# Fitting an antibody to a putative endonuclease, side chain by side chain

This site on a putative endonuclease from Bacteroidota posed a problem of mixed chemistry. Oily phenylalanines and leucines lay among charged side chains and exposed backbone groups. Covering oily surface is generally favorable, but stripping water from its polar neighbors is costly unless the binder supplies new partners.

Target sequence: MHTVYILFSEKLDRFYTGETTDLDKRIAFHMDSPANKFTAKAKDWKLFLQFQCECKPQALKIERHIKNMKSKTYIRNLLKYPEIIDKLKKEYPC

Starting antibody Fv: VH: QVQLVQSGAEVKKPGASVKVSCKASGYLFTTYVMHWVRQAPGQGLEWMGYIIPSSGQTKYNEKFRGKATMTSDTSASTAYMELSSLRSDDTAVYYCARSRSINVGMNYWGQGTTVTVSS VL: DIVMTQSPSTLSASVGDRVTITCKASQDVDSWLAWYQQKPGKAPKLLISDADGRGSGVPSRFSGSGSGTEFTLTISSLQPDDFATYFCQQARSSPSTFGQGTKLEIK

This is the structural model for those sequences.
Amino acid sequence: MHTVYILFSEKLDRFYTGETTDLDKRIAFHMDSPANKFTAKAKDWKLFLQFQCECKPQALKIERHIKNMKSKTYIRNLLKYPEIIDKLKKEYPC
Amino acid sequence: QVQLVQSGAEVKKPGASVKVSCKASGYLFTTYVMHWVRQAPGQGLEWMGYIIPSSGQTKYNEKFRGKATMTSDTSASTAYMELSSLRSDDTAVYYCARSRSINVGMNYWGQGTTVTVSS
Amino acid sequence: DIVMTQSPSTLSASVGDRVTITCKASQDVDSWLAWYQQKPGKAPKLLISDADGRGSGVPSRFSGSGSGTEFTLTISSLQPDDFATYFCQQARSSPSTFGQGTKLEIK
Repeated sequence: MHTVYILFSEKLDRFYTGETTDLDKRIAFHMDSPANKFTAKAKDWKLFLQFQCECKPQALKIERHIKNMKSKTYIRNLLKYPEIIDKLKKEYPC
Repeated sequence: QVQLVQSGAEVKKPGASVKVSCKASGYLFTTYVMHWVRQAPGQGLEWMGYIIPSSGQTKYNEKFRGKATMTSDTSASTAYMELSSLRSDDTAVYYCARSRSINVGMNYWGQGTTVTVSS
Repeated sequence: DIVMTQSPSTLSASVGDRVTITCKASQDVDSWLAWYQQKPGKAPKLLISDADGRGSGVPSRFSGSGSGTEFTLTISSLQPDDFATYFCQQARSSPSTFGQGTKLEIK
């Protein structure tokens, strides 16, 4: 199961976007490890949004698209308008 | 159809514990946030915390840290909240409620579980 | 903790009236504000999420607006089913907090 996830840090007022097949392990990694420079800057990262993709190429392309937007407003809109996620899945088919 | 069905009403004595269950159906249990909210008789709503079943992460309102314990069983699509060392002022209706994200409203609620603590 | 203050605490109105309830946050909560309706003996029902997004099945007479620290819920033409208690909730910061409630009563 290929999951795109977005974390939010209240302390930093920042979002982080990732992709995984095991969200439990990946969130634990972000909380306990300094290896990712973005997520190591805070300890209050919380799951903001997650959604499942049908295949790994779709998940990676959508993750990259969200990262490349570099827009807090766009990320907030993904939550507010679920149809944006549906459109992305159609744009990046398996 | 999304449904949250809570365990039945409980009458407890001070010092006891209670574990309230919230069985979810009609959606992928692990992809949504489960909150617990209490309402004392004649009072407003008070957020107690959440659990995210996909990650096992919990966050408690500090007021309830040590009082409430939130867990989940993903194989049973069930969330639990245990209250320990009950006092008469723990008398309330306790709701489970689901949201898509910790940053949006809770769009499905259980029917509530009344916990009454009296001697 | 972010304190959510609703006004008024009680509102008397007639069927057909336009009513407005306000919610003030002690700190900036962005647009992460929800509104709920609750009738006696029932669980709350989500009306508005993300300040202005109507929940599924919520009548169009309900609308929300605002951002930052000040938010409003408007019922454009009050119906008999709308007499209830209304709560706002901020979902920006932990702990999430509710307003004290606004009881909407028939005049």

All structures and binding changes here came from computation, with nothing measured at the bench. Numbering is sequential along each chain. Antibody residues are labeled heavy or light, and all others belong to the target.

In the starting model, the heavy chain met the target's Lys46–Gln50 strand and reached helical Leu79. The light chain lay over Phe8, Phe15 and Phe48 and formed salt bridges with Asp13, Arg76 and Lys80. Each mutant was made from, and compared with, the best design so far, called the baseline. Only a predicted gain carried its mutations forward.

## 1. Heavy S55N

Heavy Ser55, in CDR-H2, rested against target Ile27. Changing it to asparagine brought a predicted loss. The mutant could not be placed reliably, though a longer polar side chain may have crowded this spot.

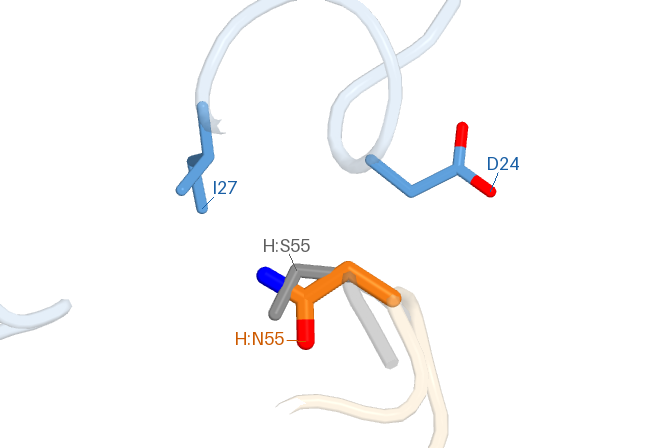
Heavy S55N near target Asp24 and Ile27, with the old side chain gray, the new one orange and target residues blue. Each close-up shows one of several predicted models, with close polar atoms joined by dashes; some don't hold up in repeat predictions, and the text doesn't count them.

## 2. Heavy Y50S, R100Q and N103D

Heavy Tyr50 grazed Lys46. In CDR-H3, heavy Arg100 lay against Leu79 and Pro82 and hydrogen-bonded to the Leu79 backbone, while heavy Asn103 touched Phe48.

The predicted loss was large, and no dependable binding geometry emerged. Losing arginine's reach or putting a charge beside Phe48 could have hurt, but the mutations' effects could not be separated.

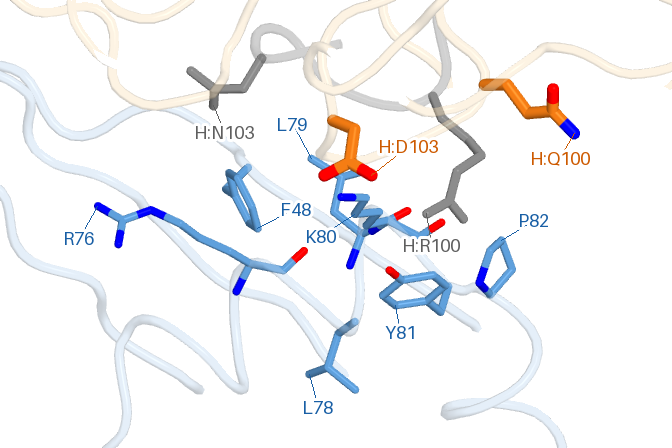
Heavy R100Q and N103D, overlaid on the baseline pose, near target Phe48, Leu79 and Pro82.

## 3. Heavy S54I and S101T

Heavy Ser54 hydrogen-bonded to Gln50, and heavy Ser101 bonded to the Phe48 backbone while touching Leu79. Replacing both caused a large predicted loss and left the complex uncertain. Isoleucine has no hydroxyl to offer, and threonine's extra methyl may not have fitted so near the target's strand.

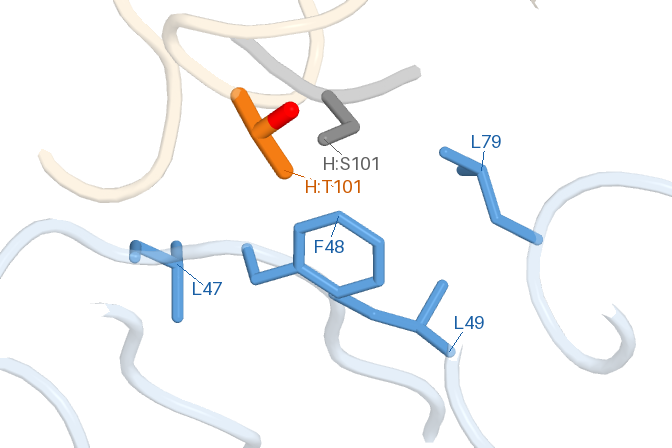
Heavy S101T beside target Leu47, Phe48, Leu49 and Leu79.

## 4. Heavy S55R and S101Q, light R92N

Heavy Ser55 touched Ile27, heavy Ser101 held the Phe48 backbone, and light Arg92 in CDR-L3 leaned on Phe8 while pairing with Asp13. A large predicted loss followed. With no trustworthy model, crowding at the two former serines was only a plausible explanation.

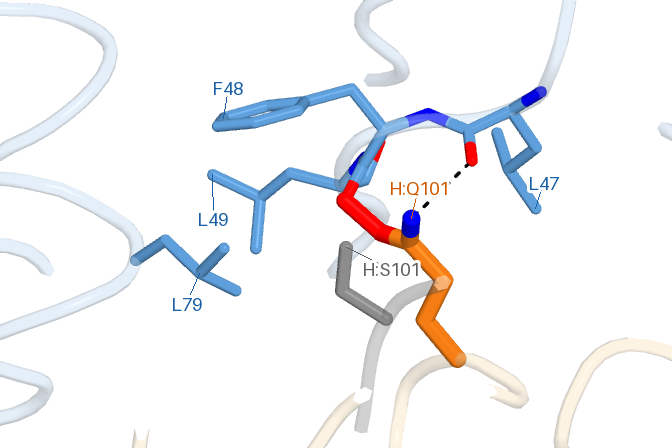
Heavy S101Q with target Phe48, its strand neighbors and Leu79.

## 5. Heavy T31S and light W32R

Heavy Thr31, in CDR-H1, touched Gln50. Light Trp32, in CDR-L1, nestled among Phe8, Phe15, Phe48 and Arg76.

This mutant suffered a large predicted loss, and its placement was unresolved. The tryptophan mutation seemed the likelier cause, since it replaced a broad ring in an aromatic cluster with a positive charge near Arg76.

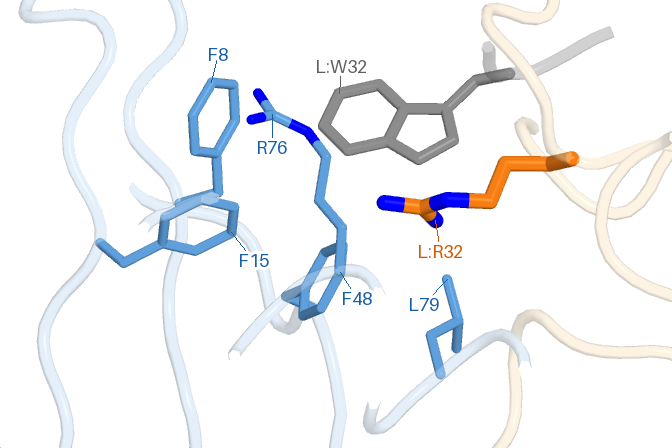
Light W32R among target Phe8, Phe15, Phe48 and Arg76.

## 6. Light D50L

Light Asp50, in CDR-L2, lay against Lys80 and formed a salt bridge with it. Leucine alone was enough for a large predicted loss. No reliable structure showed why, but a branched aliphatic group may have been a poor partner for the lysine's charged tip.

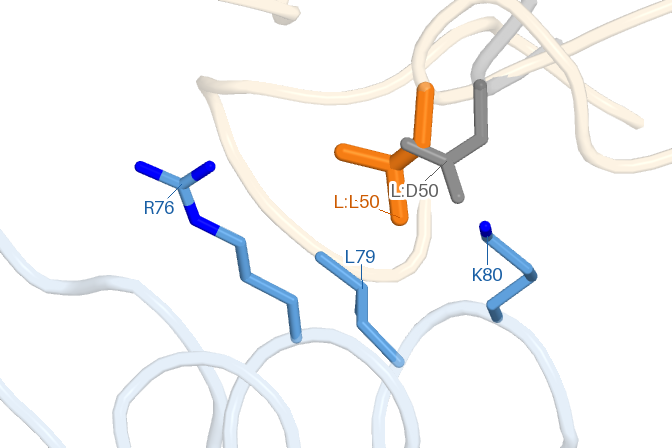
Light D50L near target Arg76, Leu79 and Lys80.

## 7. Heavy T31S and light G53I

Heavy Thr31 touched Gln50, whereas light Gly53 in CDR-L2 had no lasting contact. Together the mutations gave a predicted gain, and both entered the baseline.

Light Ile53 now lay against Lys80 and Tyr81, while heavy Ser31 only brushed Gln50 and Gln52. The backbone of heavy Thr30 gained a hydrogen bond to Gln50, although light Asp50 lost its salt bridge. Added surface contact at light position 53 probably helped, but it was not tested alone.

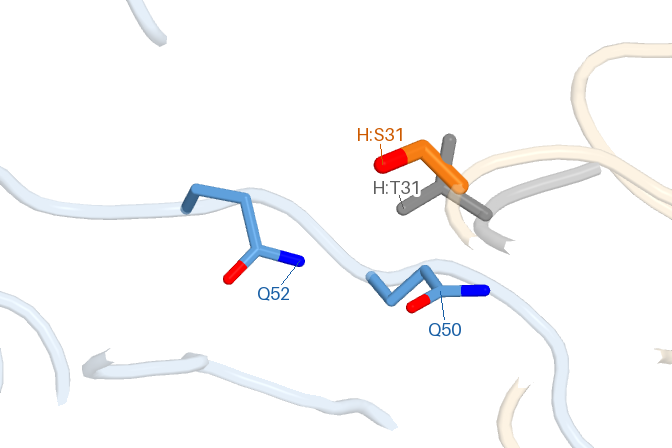
Heavy T31S beside target Gln50 and Gln52.

## 8. Heavy Y50F and S54K

Heavy Tyr50 skimmed Lys46, and heavy Ser54 hydrogen-bonded to Gln50 and, backbone to backbone, to Asp24. The result was a predicted loss.

Heavy Phe50 settled against Lys46 and heavy Lys54 reached Leu23, but both of the serine's hydrogen bonds disappeared. The new contacts apparently did not repay that cost.

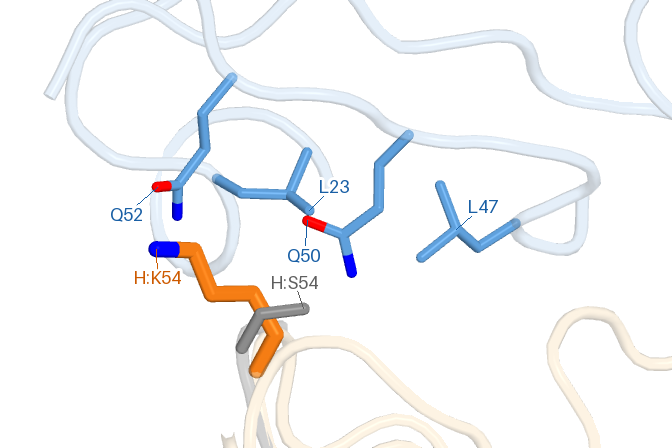
Heavy S54K near target Leu23, Leu47 and Gln50.

## 9. Heavy S54Q and V104I, light I53R

Heavy Ser54 bonded to Gln50 and Asp24, heavy Val104 touched Leu79, and light Ile53 met Lys80 and Tyr81. A predicted gain made this triple mutant the baseline.

Heavy Gln54 hydrogen-bonded to Thr3 and Gln50 and touched Leu23, while heavy Ile104 stayed on Leu79. Light Arg53 kept both neighbors, adding a hydrogen bond to the Lys80 backbone and a salt bridge with Glu83. The light Asp50 salt bridge also returned. Arginine's long stem and charged tip seemed well suited here, though any of the mutations could have contributed.

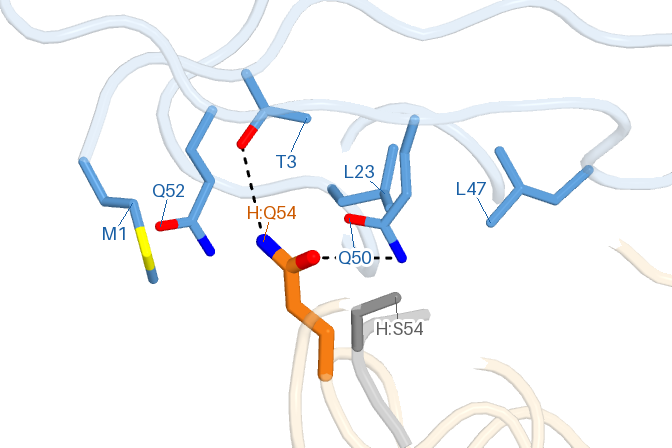
Heavy S54Q with target Thr3, Leu23 and Gln50.

## 10. Heavy Y50F and S55Y, light R53T

Heavy Tyr50 grazed Lys46, heavy Ser55 now sat against Asp24, and light Arg53 engaged Lys80, Tyr81 and Glu83. Mutating them produced a large predicted loss.

Heavy Phe50 had no persistent partner, heavy Tyr55 touched Asp24 and Leu47, and light Thr53 scarcely reached Lys80. Dismantling the arginine's network was a likely contributor.

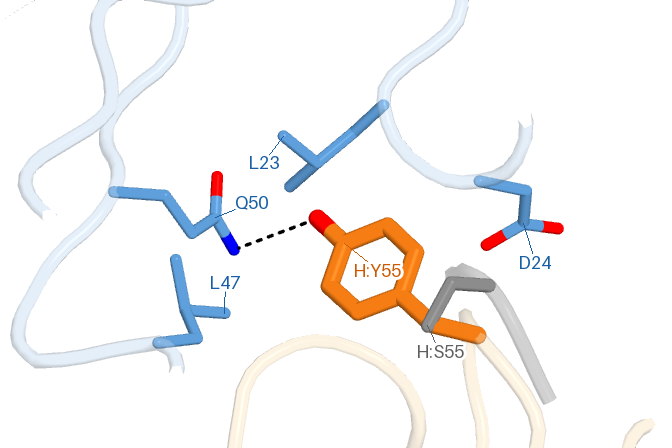
Heavy S55Y near target Asp24 and Leu47.

## 11. Heavy S55D, light D50P and S94T

Heavy Ser55 touched Asp24, light Asp50 paired with Lys80, and the backbone of light Ser94 hydrogen-bonded to Glu10. The combination led to a large predicted loss.

Heavy Asp55 put an acid against Asp24, light Pro50 touched Lys80 without a salt bridge, and light Thr94 merely brushed Lys46. Heavy Ile52 also left Leu47, and light Trp32 left Phe8, suggesting that the disturbance spread across the interface.

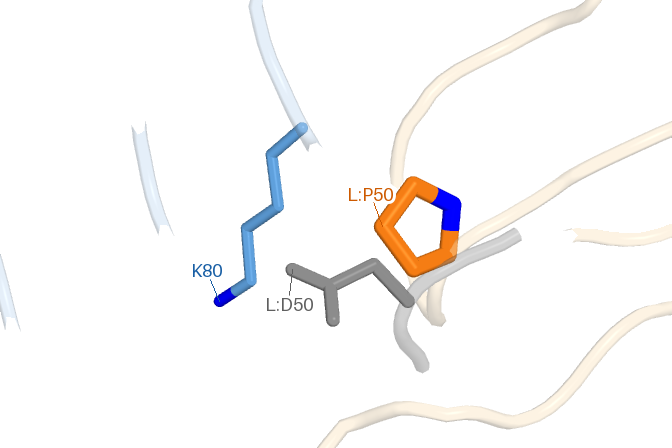
Light D50P beside target Lys80.

## 12. Heavy L28T and light S93D

Heavy Leu28 made glancing contact with Gln52, as light Ser93 did with Glu10. Their replacement registered as a large predicted loss.

Heavy Thr28 made no consistent contact, and light Asp93 sat close to the likewise negative Glu10. Repulsion probably contributed, since charges can interact without touching.

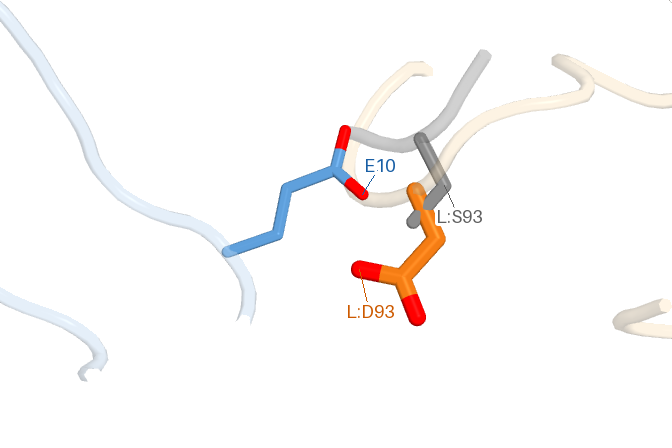
Light S93D next to target Glu10.

## 13. Heavy I52L and light R92Y

Heavy Ile52 rested on Leu47, and light Arg92 touched Phe8 while pairing with Asp13. Predicted binding was essentially unchanged, so the baseline stood.

Heavy Leu52 only skimmed Leu47. Light Tyr92 gave up the salt bridge but lay against Phe8 and Glu10, so added and lost contacts may have balanced.

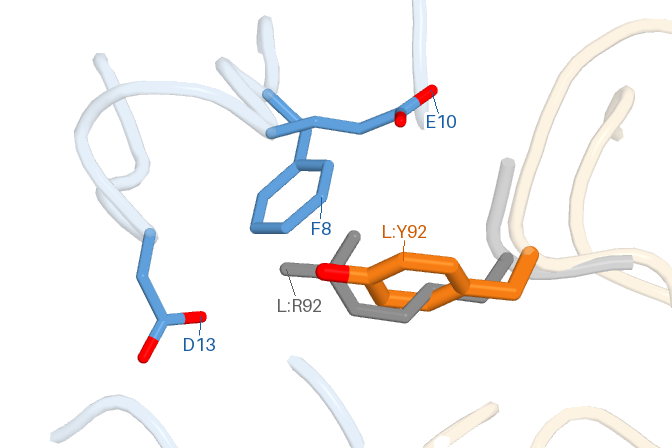
Light R92Y with target Phe8, Glu10 and Asp13.

## 14. Heavy N103Y

Heavy Asn103 touched Phe48. Tyrosine delivered a predicted gain and joined the baseline.

Heavy Tyr103 spanned Phe8, Glu10 and Phe48 and hydrogen-bonded to Glu10. Nearby, light Arg92 switched its salt bridge from Asp13 to Glu10, and light Trp32 lost contact with Phe15. The credit belonged to this single mutation, probably because tyrosine offered a ring to the phenylalanines and a hydroxyl to the acid at their edge.

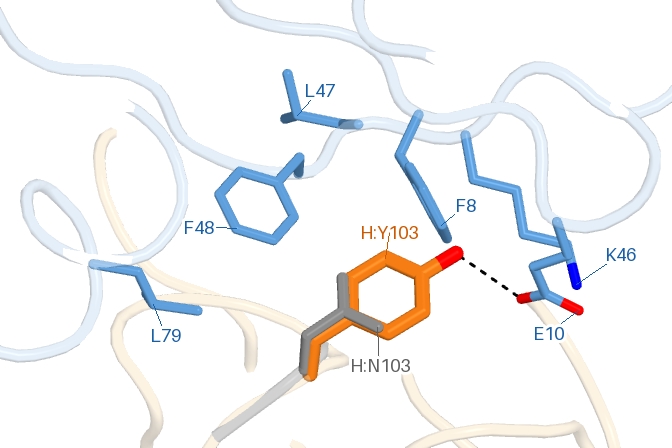
Heavy N103Y among target Phe8, Glu10 and Phe48.

## 15. Heavy Q54S and light D50Y

Heavy Gln54 touched Leu23 and hydrogen-bonded to Gln50, while light Asp50 paired with Lys80. The outcome was a predicted gain, and both mutations were kept.

The restored heavy Ser54 still bonded to Gln50. Light Tyr50 lost the salt bridge but lay against both Leu79 and Lys80. Elsewhere, heavy Leu28 reached Met1 and heavy Ser101 left Leu79. A broad ring with a polar tip may have suited light position 50 in a way leucine and proline did not, although the paired mutations left the credit shared.

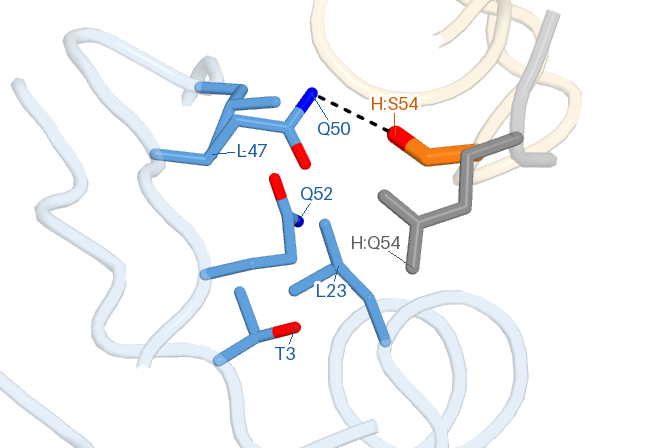
Heavy Q54S near target Thr3, Leu23 and Gln50.

## What this target wants from a binder

Mutant 15 was the best overall, with a large predicted gain over the start and a confidently modeled interface. It carried heavy T31S, N103Y and V104I, plus light D50Y and G53R.

Final antibody Fv: VH: QVQLVQSGAEVKKPGASVKVSCKASGYLFTSYVMHWVRQAPGQGLEWMGYIIPSSGQTKYNEKFRGKATMTSDTSASTAYMELSSLRSDDTAVYYCARSRSIYIGMNYWGQGTTVTVSS VL: DIVMTQSPSTLSASVGDRVTITCKASQDVDSWLAWYQQKPGKAPKLLISYADRRGSGVPSRFSGSGSGTEFTLTISSLQPDDFATYFCQQARSSPSTFGQGTKLEIK

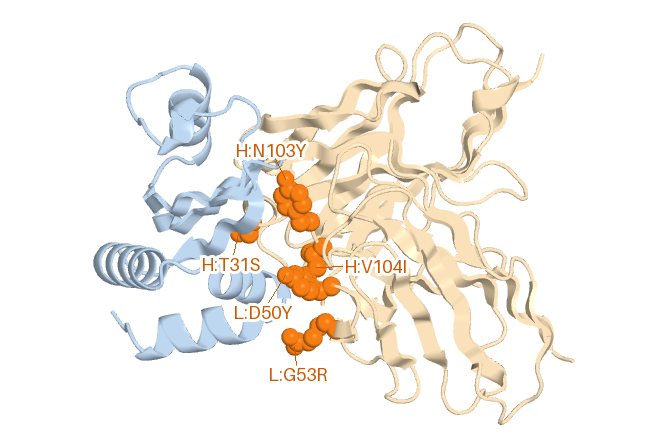
The final complex, with the target pale blue, the antibody pale orange and side chains that differ from the start as orange spheres.

The predictions favored aromatic rings over target Phe8 and Phe48, supplied by light Trp32 and heavy Tyr103. Around Leu79 and Lys80, they favored the broad contact of heavy Ile104 and light Tyr50, with light Asp52 pairing with the lysine. Long, positive side chains completed this patch: heavy Arg100 and light Arg53 bonded to target backbone, and the latter also reached Glu83.

Along the target's strand, the favored designs kept a small serine at heavy position 101 and a neutral hydrogen-bonding partner for Gln50, serine or glutamine, at heavy position 54. Many of these preferences rested on combined mutations and remained inferences.

The predictions argued against enlarging heavy Ser55 or Ser101, placing acids beside target Glu10 or Asp24, replacing light Trp32 with a charged residue, and using leucine or proline at light position 50. Overall, they favored side chains that covered nonpolar surface while giving the polar groups at its rim a partner.